Substitutions in an antibody Fv against a four helix bundle protein

The target was a four helix bundle protein from a Planctomycetota bacterium.

Target sequence: MRFEELRVWQEARKLVRDVHVALKHLRNDAGLGDQMRRAAISVVSNIAEGNDRGTSREFRQFLIIARGSCGELRAQLYVASDLGYLDEGRFTELTTQASVLSKMLSAFIASLTKQ

Starting antibody: VH: EVQLQQSGAELVKPGSSVKISCKTSGDDIIFYAINWVKQSHGKSLEWIGNIEAYNDETRYNQKFKGKATLTVDKSSSTAYIQLNSLTSEDSAVYYCARHDLLEPSVGDIYLDYWGQGTTLTVSS VL: DIVMTQSPASLSASVGDTVTITCRASEFISNYLTWYQQKQGGSPQLLVYAASNLADAVPSRFSGSGSGTQFSLKINRLQPEDFGTYYCQHGSSYPLAFGGGTKLEIK

In silico complex, binder last:
């Protein structure tokens, strides 16, 4: 299966875009915005790399890394909200999106473990 | 146990609107896309559209754009379809049915659980 | 849009018979074909997904096969509870679409 056909990859791609939009106005943030963009990109990149490695064992390893990056981003969203960089509506939308994506990754990891 | 419980039968006049509810229980609605399906005279099934609960993203069959509006209330785990400008052609049974967004592929869309159906009768 | 053509439209059979229902897609849909069963007075229920995977609690006398554009549902040793209407559905792209249905009646 091509990684473009994976729901987790498509959702990770949307998350990258939504994080970028939410942070486009951010200045003097001690590098937090850059870290958040990197964490989001890491999710989409690890899903794609794991899929293209060609084995379920390698794919699972990369999905675990992707889930870790998704958790990192979710933590950073709380920090961004605490510092006033995100309004409450945007914070709620992004944290929900990241939490759902983390659950999708966990379900996929579990499906590969049964092999 | 997973259940999709729909609101009761509706008898309405042409030109009016109706809103049908679909309450889910058992699993968190946020991980599902709620689909709506029309069944005319107990035979043909037509997909109306769906809504992904976690992001409110909607998709409509072009045939039903302007006729149907899909919404979801995550706090009550309830999806809704509003049907506008009703005519006798809208008389049918309407089902909600869900697709699990935890399935890995976007290309394998199937409806694992269905509501009991809501009969809509539009008569003058 | 992908059109699903289902045949036959109706079918009479006796308990113990083996029956086959077919479904054809107007475009390639891989194995993204689903079968539903609707008993009289009830809602459709998932029977087979991904062309050949039986849903939970579906008896093994049901089997699905096919890929691409041509698909079949086979019911072995037909039981009284199997009568009703069967629908195929493609899920490969939006809009989703159903076949016209096959009404299975017991002789």
């Amino acid at each position: 299966m091509r990684f473009e056909e994976l729901r987790v990859w498509q959702e990770a791609r949307k998350l990258v875009r939504d994080v970028h939009v939410a942070l486009k106005h951010l200045r003097n943030d001690a590098g937090l915005g850059d870290q958040m963009r990197r964490a989001a990109i890491s999710v989409v990149s690890n899903i794609a790399e794991g899929n293209d490695r060609g084995t379920s064992r390698e794919f699972r390893q990369f999905l675990i890394i992707a889930r870790g990056s998704c958790g990192e981003l979710r933590a950073q969203l709380y920090v961004a909200s605490d510092l006033g960089y995100l309004d409450e509506g945007r914070f709620t939308e992004l944290t929900t999106q990241a939490s759902v994506l983390s659950k999708m990754l966990s379900a996929f990891i579990a499906s590969l473990t049964k092999q | 146990e997973v259940q999709l419980q729909q609101s009761g039968a509706e008898l309405v006049k042409p030109g009016s609107s109706v809103k049908i509810s679909c309450k889910t229980s058992g699993d968190d609605i946020i991980f599902y896309a709620i689909n709506w399906v029309k069944q005319s005279h107990g035979k043909s099934l037509e997909w109306i559209g769906n809504i992904e609960a976690y992001n409110d993203e909607t998709r409509y069959n072009q045939k039903f754009k302007g006729k149907a509006t899909l919404t979801v209330d995550k706090s009550s785990s309830t999806a809704y379809i509003q049907l506008n400008s009703l005519t006798s052609e809208d008389s049918a049974v309407y089902y909600c049915a869900r697709h699990d967004l935890l399935e890995p592929s976007v290309g394998d869309i199937y409806l694992d659980y269905w509501g009991q159906g809501t009969t809509l009768t539009v008569s003058s | 849009d992908i059109v699903m053509t289902q045949s036959p439209a109706s079918l009479s059979a006796s308990v113990g018979d083996t029956v086959t229902i077919t479904c054809r897609a107007s475009e390639f849909i891989s194995n993204y074909l689903t079968w539903y069963q609707q008993k009289q007075g009830g809602s459709p229920q998932l029977l087979v997904y991904a062309a050949s995977n039986l849903a939970d609690a579906v008896p093994s006398r049901f089997s699905g096969s096919g890929s691409g554009t041509q698909f079949s549902l086979k019911i072995n040793r037909l039981q009284p509870e199997d009568f009703g209407t069967y629908y195929c559905q493609h899920g490969s792209s939006y809009p989703l679409a159903f076949g016209g249905g096959t009404k299975l009646e017991i002789k």

All structures and outcomes here were model-based predictions, with none tested experimentally.

Variant 1. With H:F31L, H:L101R, H:P104D and H:S105T, predicted binding weakened, so the starting design stayed. (H: and L: mark the sequentially numbered heavy and light chains; target residues have no prefix.) Originally, H:F31 lay against K103, H:L101 against R7, H:P104 against F108 and H:S105 against M1. The variant could not be placed reliably, but a positive charge beside R7 and a carboxylate against nonpolar F108 were both plausible liabilities.

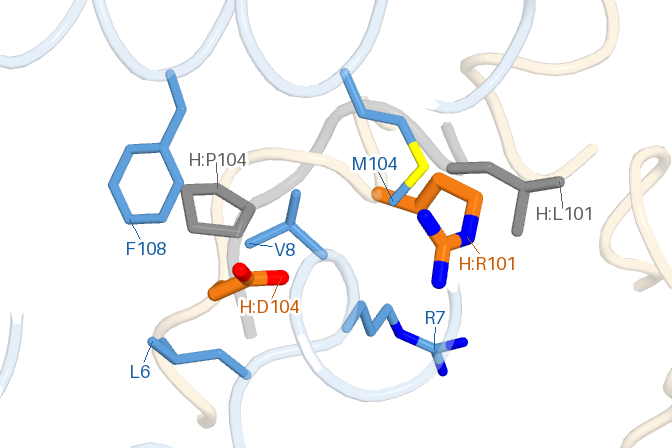
H:P104D and H:L101R near target R7, M104 and F108, with old side chains gray, new ones orange and target residues blue. The close-ups each come from a single predicted structure, whose polar contacts are dashed; the text follows the consensus of the predictions, so the two can differ.

Variant 2. For H:F31T, H:E57R, H:L102F and H:P104I, the modelled interface was likely worse than that of the starting design. Its geometry was uncertain. H:E57 had formed a salt bridge with K14, which arginine would tend to repel, and H:L102 had fitted against M104 and A107, where a ring might crowd. No single substitution could be blamed.

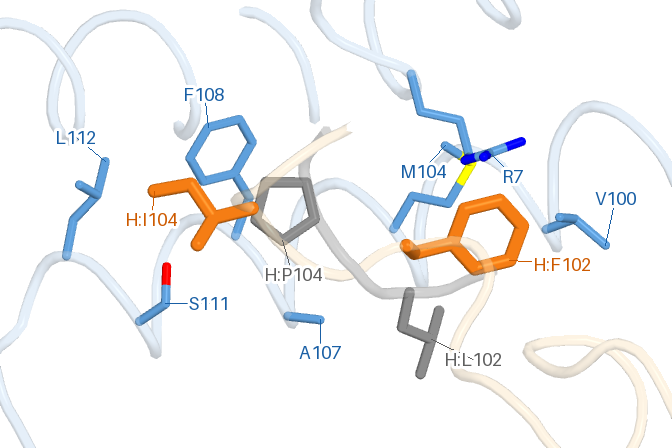
H:P104I and H:L102F near target M104, A107 and F108.

Variant 3. The computed verdict on H:E52K was detrimental. The glutamate had made a salt bridge with R7. No dependable binding arrangement emerged for lysine, but reversing the charge presumably turned attraction into repulsion.

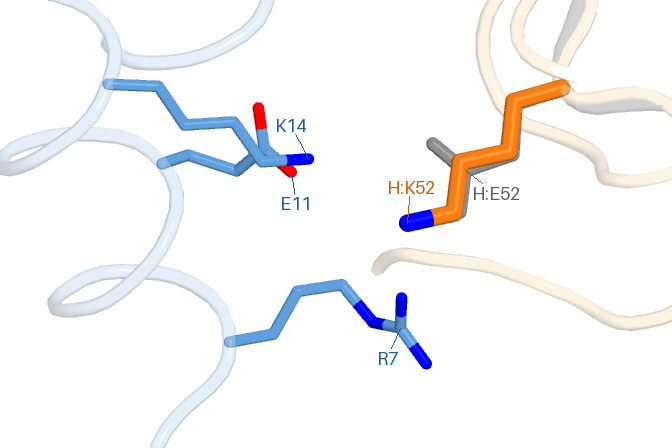
H:E52K laid onto the earlier design's pose, near target R7, E11 and K14.

Variant 4. With H:S105H, predicted binding improved, and this became the best design so far. Serine, in the CDR-H3 loop, had rested against M1. Histidine kept that contact and, in later views of the design, also packed against E5 and hydrogen-bonded to it. Its larger polar ring probably reached what serine could not.

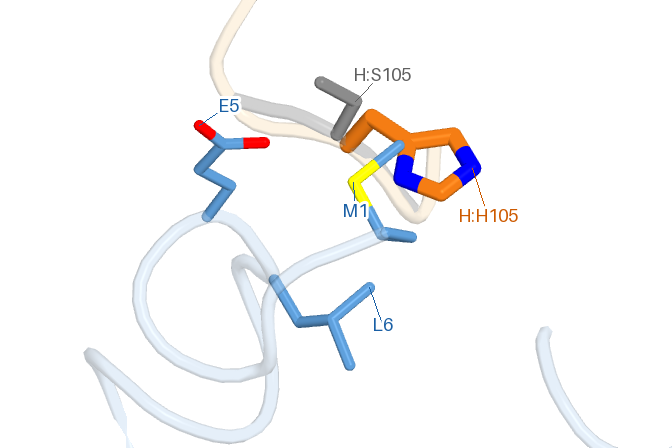
H:S105H near target M1, E5 and L6.

Variant 5. For H:N55W, the predicted interface was far worse than that of the best design so far. Asparagine, in CDR-H2, had only grazed K14, and the variant had no trustworthy placement. Losing so light a contact hardly explained the result; perhaps tryptophan was too bulky for the loop.

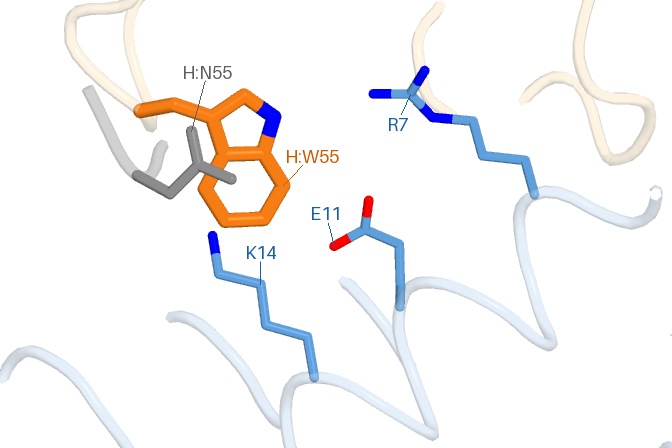
H:N55W near target R7, E11 and K14.

Variant 6. H:I30A was predicted to be essentially inconsequential and was not kept. Isoleucine, in CDR-H1, had leaned on V100, whereas alanine made no lasting target contact. That bit of hydrophobic packing apparently contributed little.

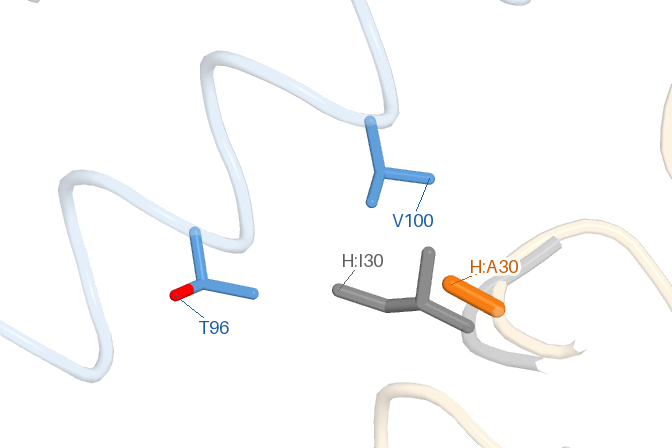
H:I30A near target T96 and V100.

Variant 7. With L:Y32V, computed binding weakened. This CDR-L1 tyrosine had merely brushed M1, and the variant's position on the target was unresolved. The contacts offered little explanation, though the aromatic ring may have supported neighbouring loops.

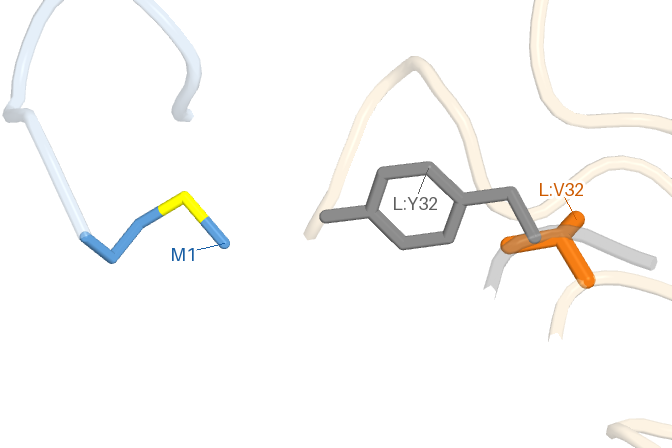
L:Y32V near target M1.

Variant 8. For H:F31N, H:L102M and L:Y32F, the modelled interface was far worse than that of the best design so far. H:F31 had covered V100 and K103, H:L102 had nestled against K103, M104 and A107, and L:Y32 had skimmed M1. No reliable complex emerged. Polar asparagine and flexible methionine may have loosened the packing along this helix, but the three effects could not be separated.

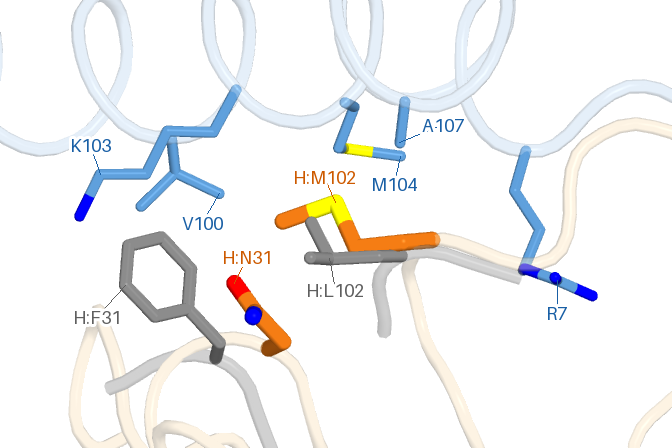
H:L102M and H:F31N near target V100, K103, M104 and A107.

Variant 9. The computed verdict on H:F31M was beneficial, and it was carried forward. Methionine packed against V100 and K103, just as phenylalanine had. With the partners unchanged, the gain may have come from a flexible nonpolar chain fitting better around the valine and the lysine's hydrocarbon stem.

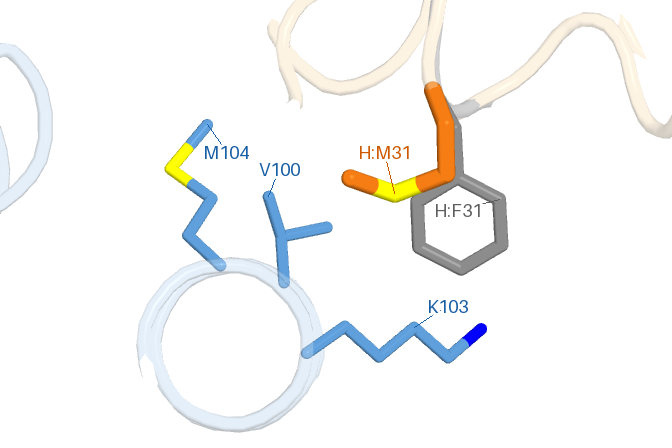
H:F31M near target V100, K103 and M104.

Variant 10. With H:I30L, H:H99N and H:H105S, predicted binding weakened. H:H99 had hydrogen-bonded to R7, while asparagine held no steady contact. Serine at H:105 kept M1 but gave up both the packing and the hydrogen bond with E5. Those losses seemingly outweighed leucine's faint extra touch on V100 and a new salt bridge between H:D28 and K103.

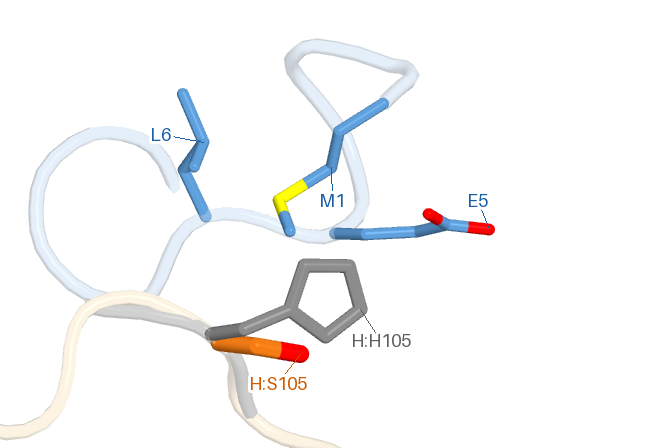
H:H105S near target M1, E5 and L6.

Variant 11. For H:Y54K, the computed interface was far worse than that of the best design so far. Tyrosine had hydrogen-bonded to E11 and lain across T96 and V100. Lysine made a salt bridge with E11 and still met V100, but lost T96 and came close to positive K14. That repulsion and the missing ring probably dominated, even though an unfavorable approach between H:E52 and E11 disappeared.

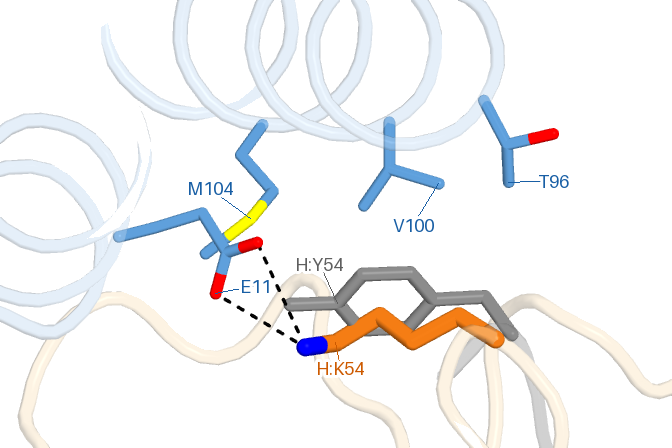
H:Y54K near target E11, T96 and V100.

Variant 12. Together, H:E103W, H:P104L and H:H105M were predicted to be strongly detrimental. H:E103 and H:P104 had held R7 through backbone hydrogen bonds, with the proline also against F108, while H:H105 had engaged M1 and E5. The variant could not be positioned with confidence. Bulky tryptophan may have distorted the loop, and methionine was ill suited to replace histidine's hydrogen bond.

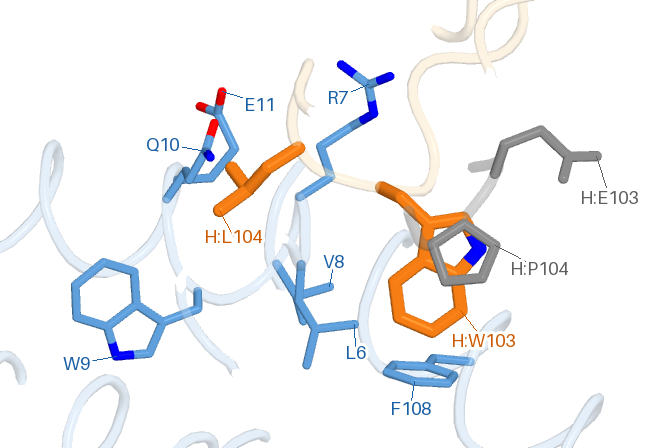
H:P104L and H:E103W laid onto the earlier design's pose, near target R7 and F108.

Variant 13. With H:D56G, H:E103G, H:P104I and H:V106I, predicted binding improved, and all four were kept. Position H:56 still had no stable contact. The others preserved their backbone hydrogen bonds to R7 or E5, with H:I104 against F108 and H:I106 against E5 and R7. H:H105 and H:D108 gained backbone hydrogen bonds to R7, while H:H99 lost its bond there. The loop may have settled more snugly, and proline was evidently dispensable in this setting.

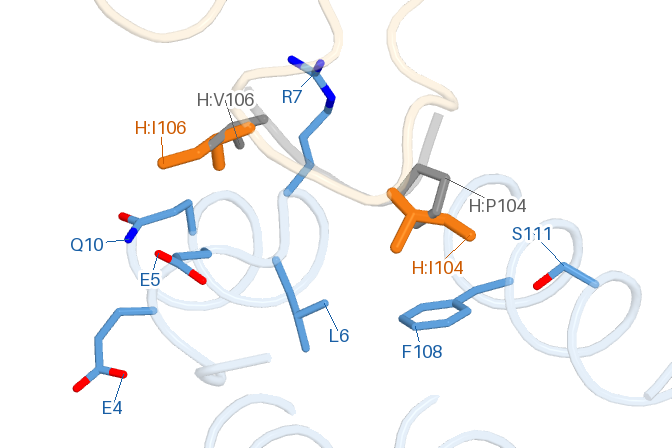
H:V106I and H:P104I near target E5, R7 and F108.

Variant 14. For H:I30A, H:G103R and H:D108E, the modelled interface was far worse than that of the best design so far. No convincing arrangement was found. H:I30 had scarcely reached V100, and alanine there had earlier made little difference. Suspicion therefore fell on the other two positions, both of which had made backbone hydrogen bonds to R7. Arginine could have brought crowding and like charge to that spot.

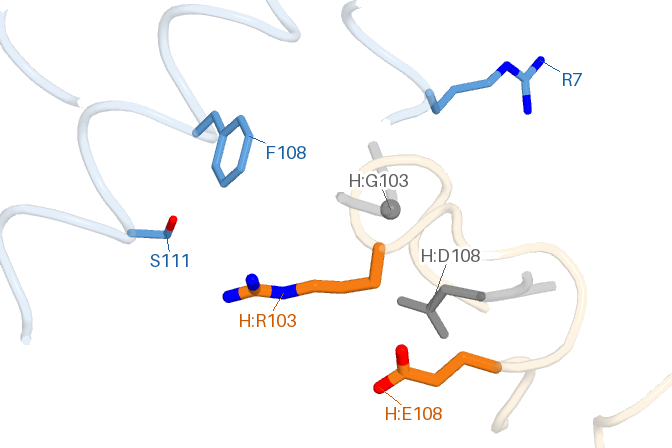
H:G103R and H:D108E near target R7, F108 and S111.

Variant 15. The computed verdict on H:Y54F, H:H99Y and L:Y32W was beneficial, and all three were adopted. Phenylalanine traded the hydrogen bond to E11 for packing and retained T96, Q97 and V100, suggesting that the ring mattered more than the hydroxyl. H:Y99 packed against R7 and hydrogen-bonded to it, where histidine had only grazed it. H:I106 gained a backbone hydrogen bond to R7 as H:D108 lost one. Neither residue at L:32 made steady contact. A firmer hold on R7 was a plausible cause, though not an isolated one.

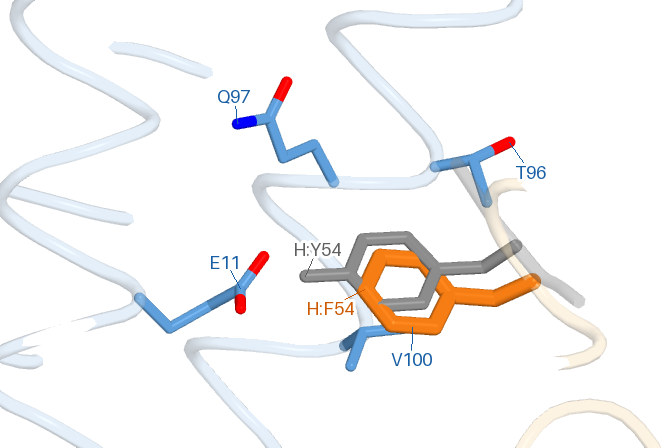
H:Y54F near target E11, T96, Q97 and V100.

Variant 16. With H:Y32L, H:D100N and H:G107N, predicted binding improved, and these were kept too. None of the positions touched the target consistently before or after, so contacts did not explain the gain. An effect on loop shape or overall charge was possible.

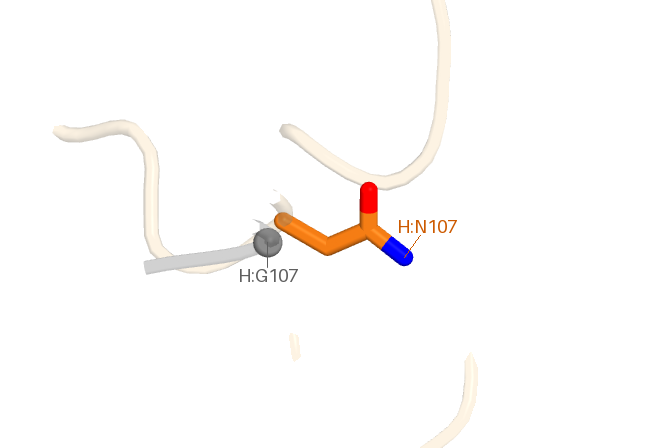
H:G107N, with no target residue close enough to be drawn.

Variant 16 was the best design overall, predicted to bind far better than the start, with a confidently modelled interface.

Final sequence: VH: EVQLQQSGAELVKPGSSVKISCKTSGDDIIMLAINWVKQSHGKSLEWIGNIEAFNGETRYNQKFKGKATLTVDKSSSTAYIQLNSLTSEDSAVYYCARYNLLGIHINDIYLDYWGQGTTLTVSS VL: DIVMTQSPASLSASVGDTVTITCRASEFISNWLTWYQQKQGGSPQLLVYAASNLADAVPSRFSGSGSGTQFSLKINRLQPEDFGTYYCQHGSSYPLAFGGGTKLEIK

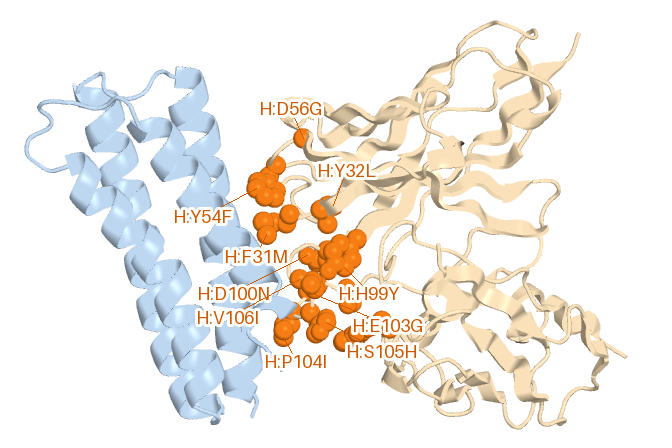
The whole final complex, with the target pale blue, the binder pale orange and side chains that differ from the start as orange spheres.

So what did this target want from a binder? The predictions favored a CDR-H3 whose backbone hydrogen-bonded to E5 and R7, supported by polar rings: tyrosine at H:99 for R7, and histidine at H:105 for M1 and E5. They favored aliphatic side chains alongside, with H:L102 on M104 and A107, H:I104 on F108, and H:I106 on E5 and R7. Around V100, they preferred flexible methionine at H:31 and an aromatic ring at H:54, while H:30 mattered little. Acidic H:E57 paired with K14, although positive H:R59 also sat near that lysine.

The predictions argued against adding positive charge near R7 or K14, even at H:52, whose starting salt bridge was absent from the final contacts. They also disfavored tryptophan at H:55 and valine in place of the ring at L:32. More tentatively, since the evidence came from combined substitutions, they discouraged large residues at H:103, charge against F108 and replacing H:L102.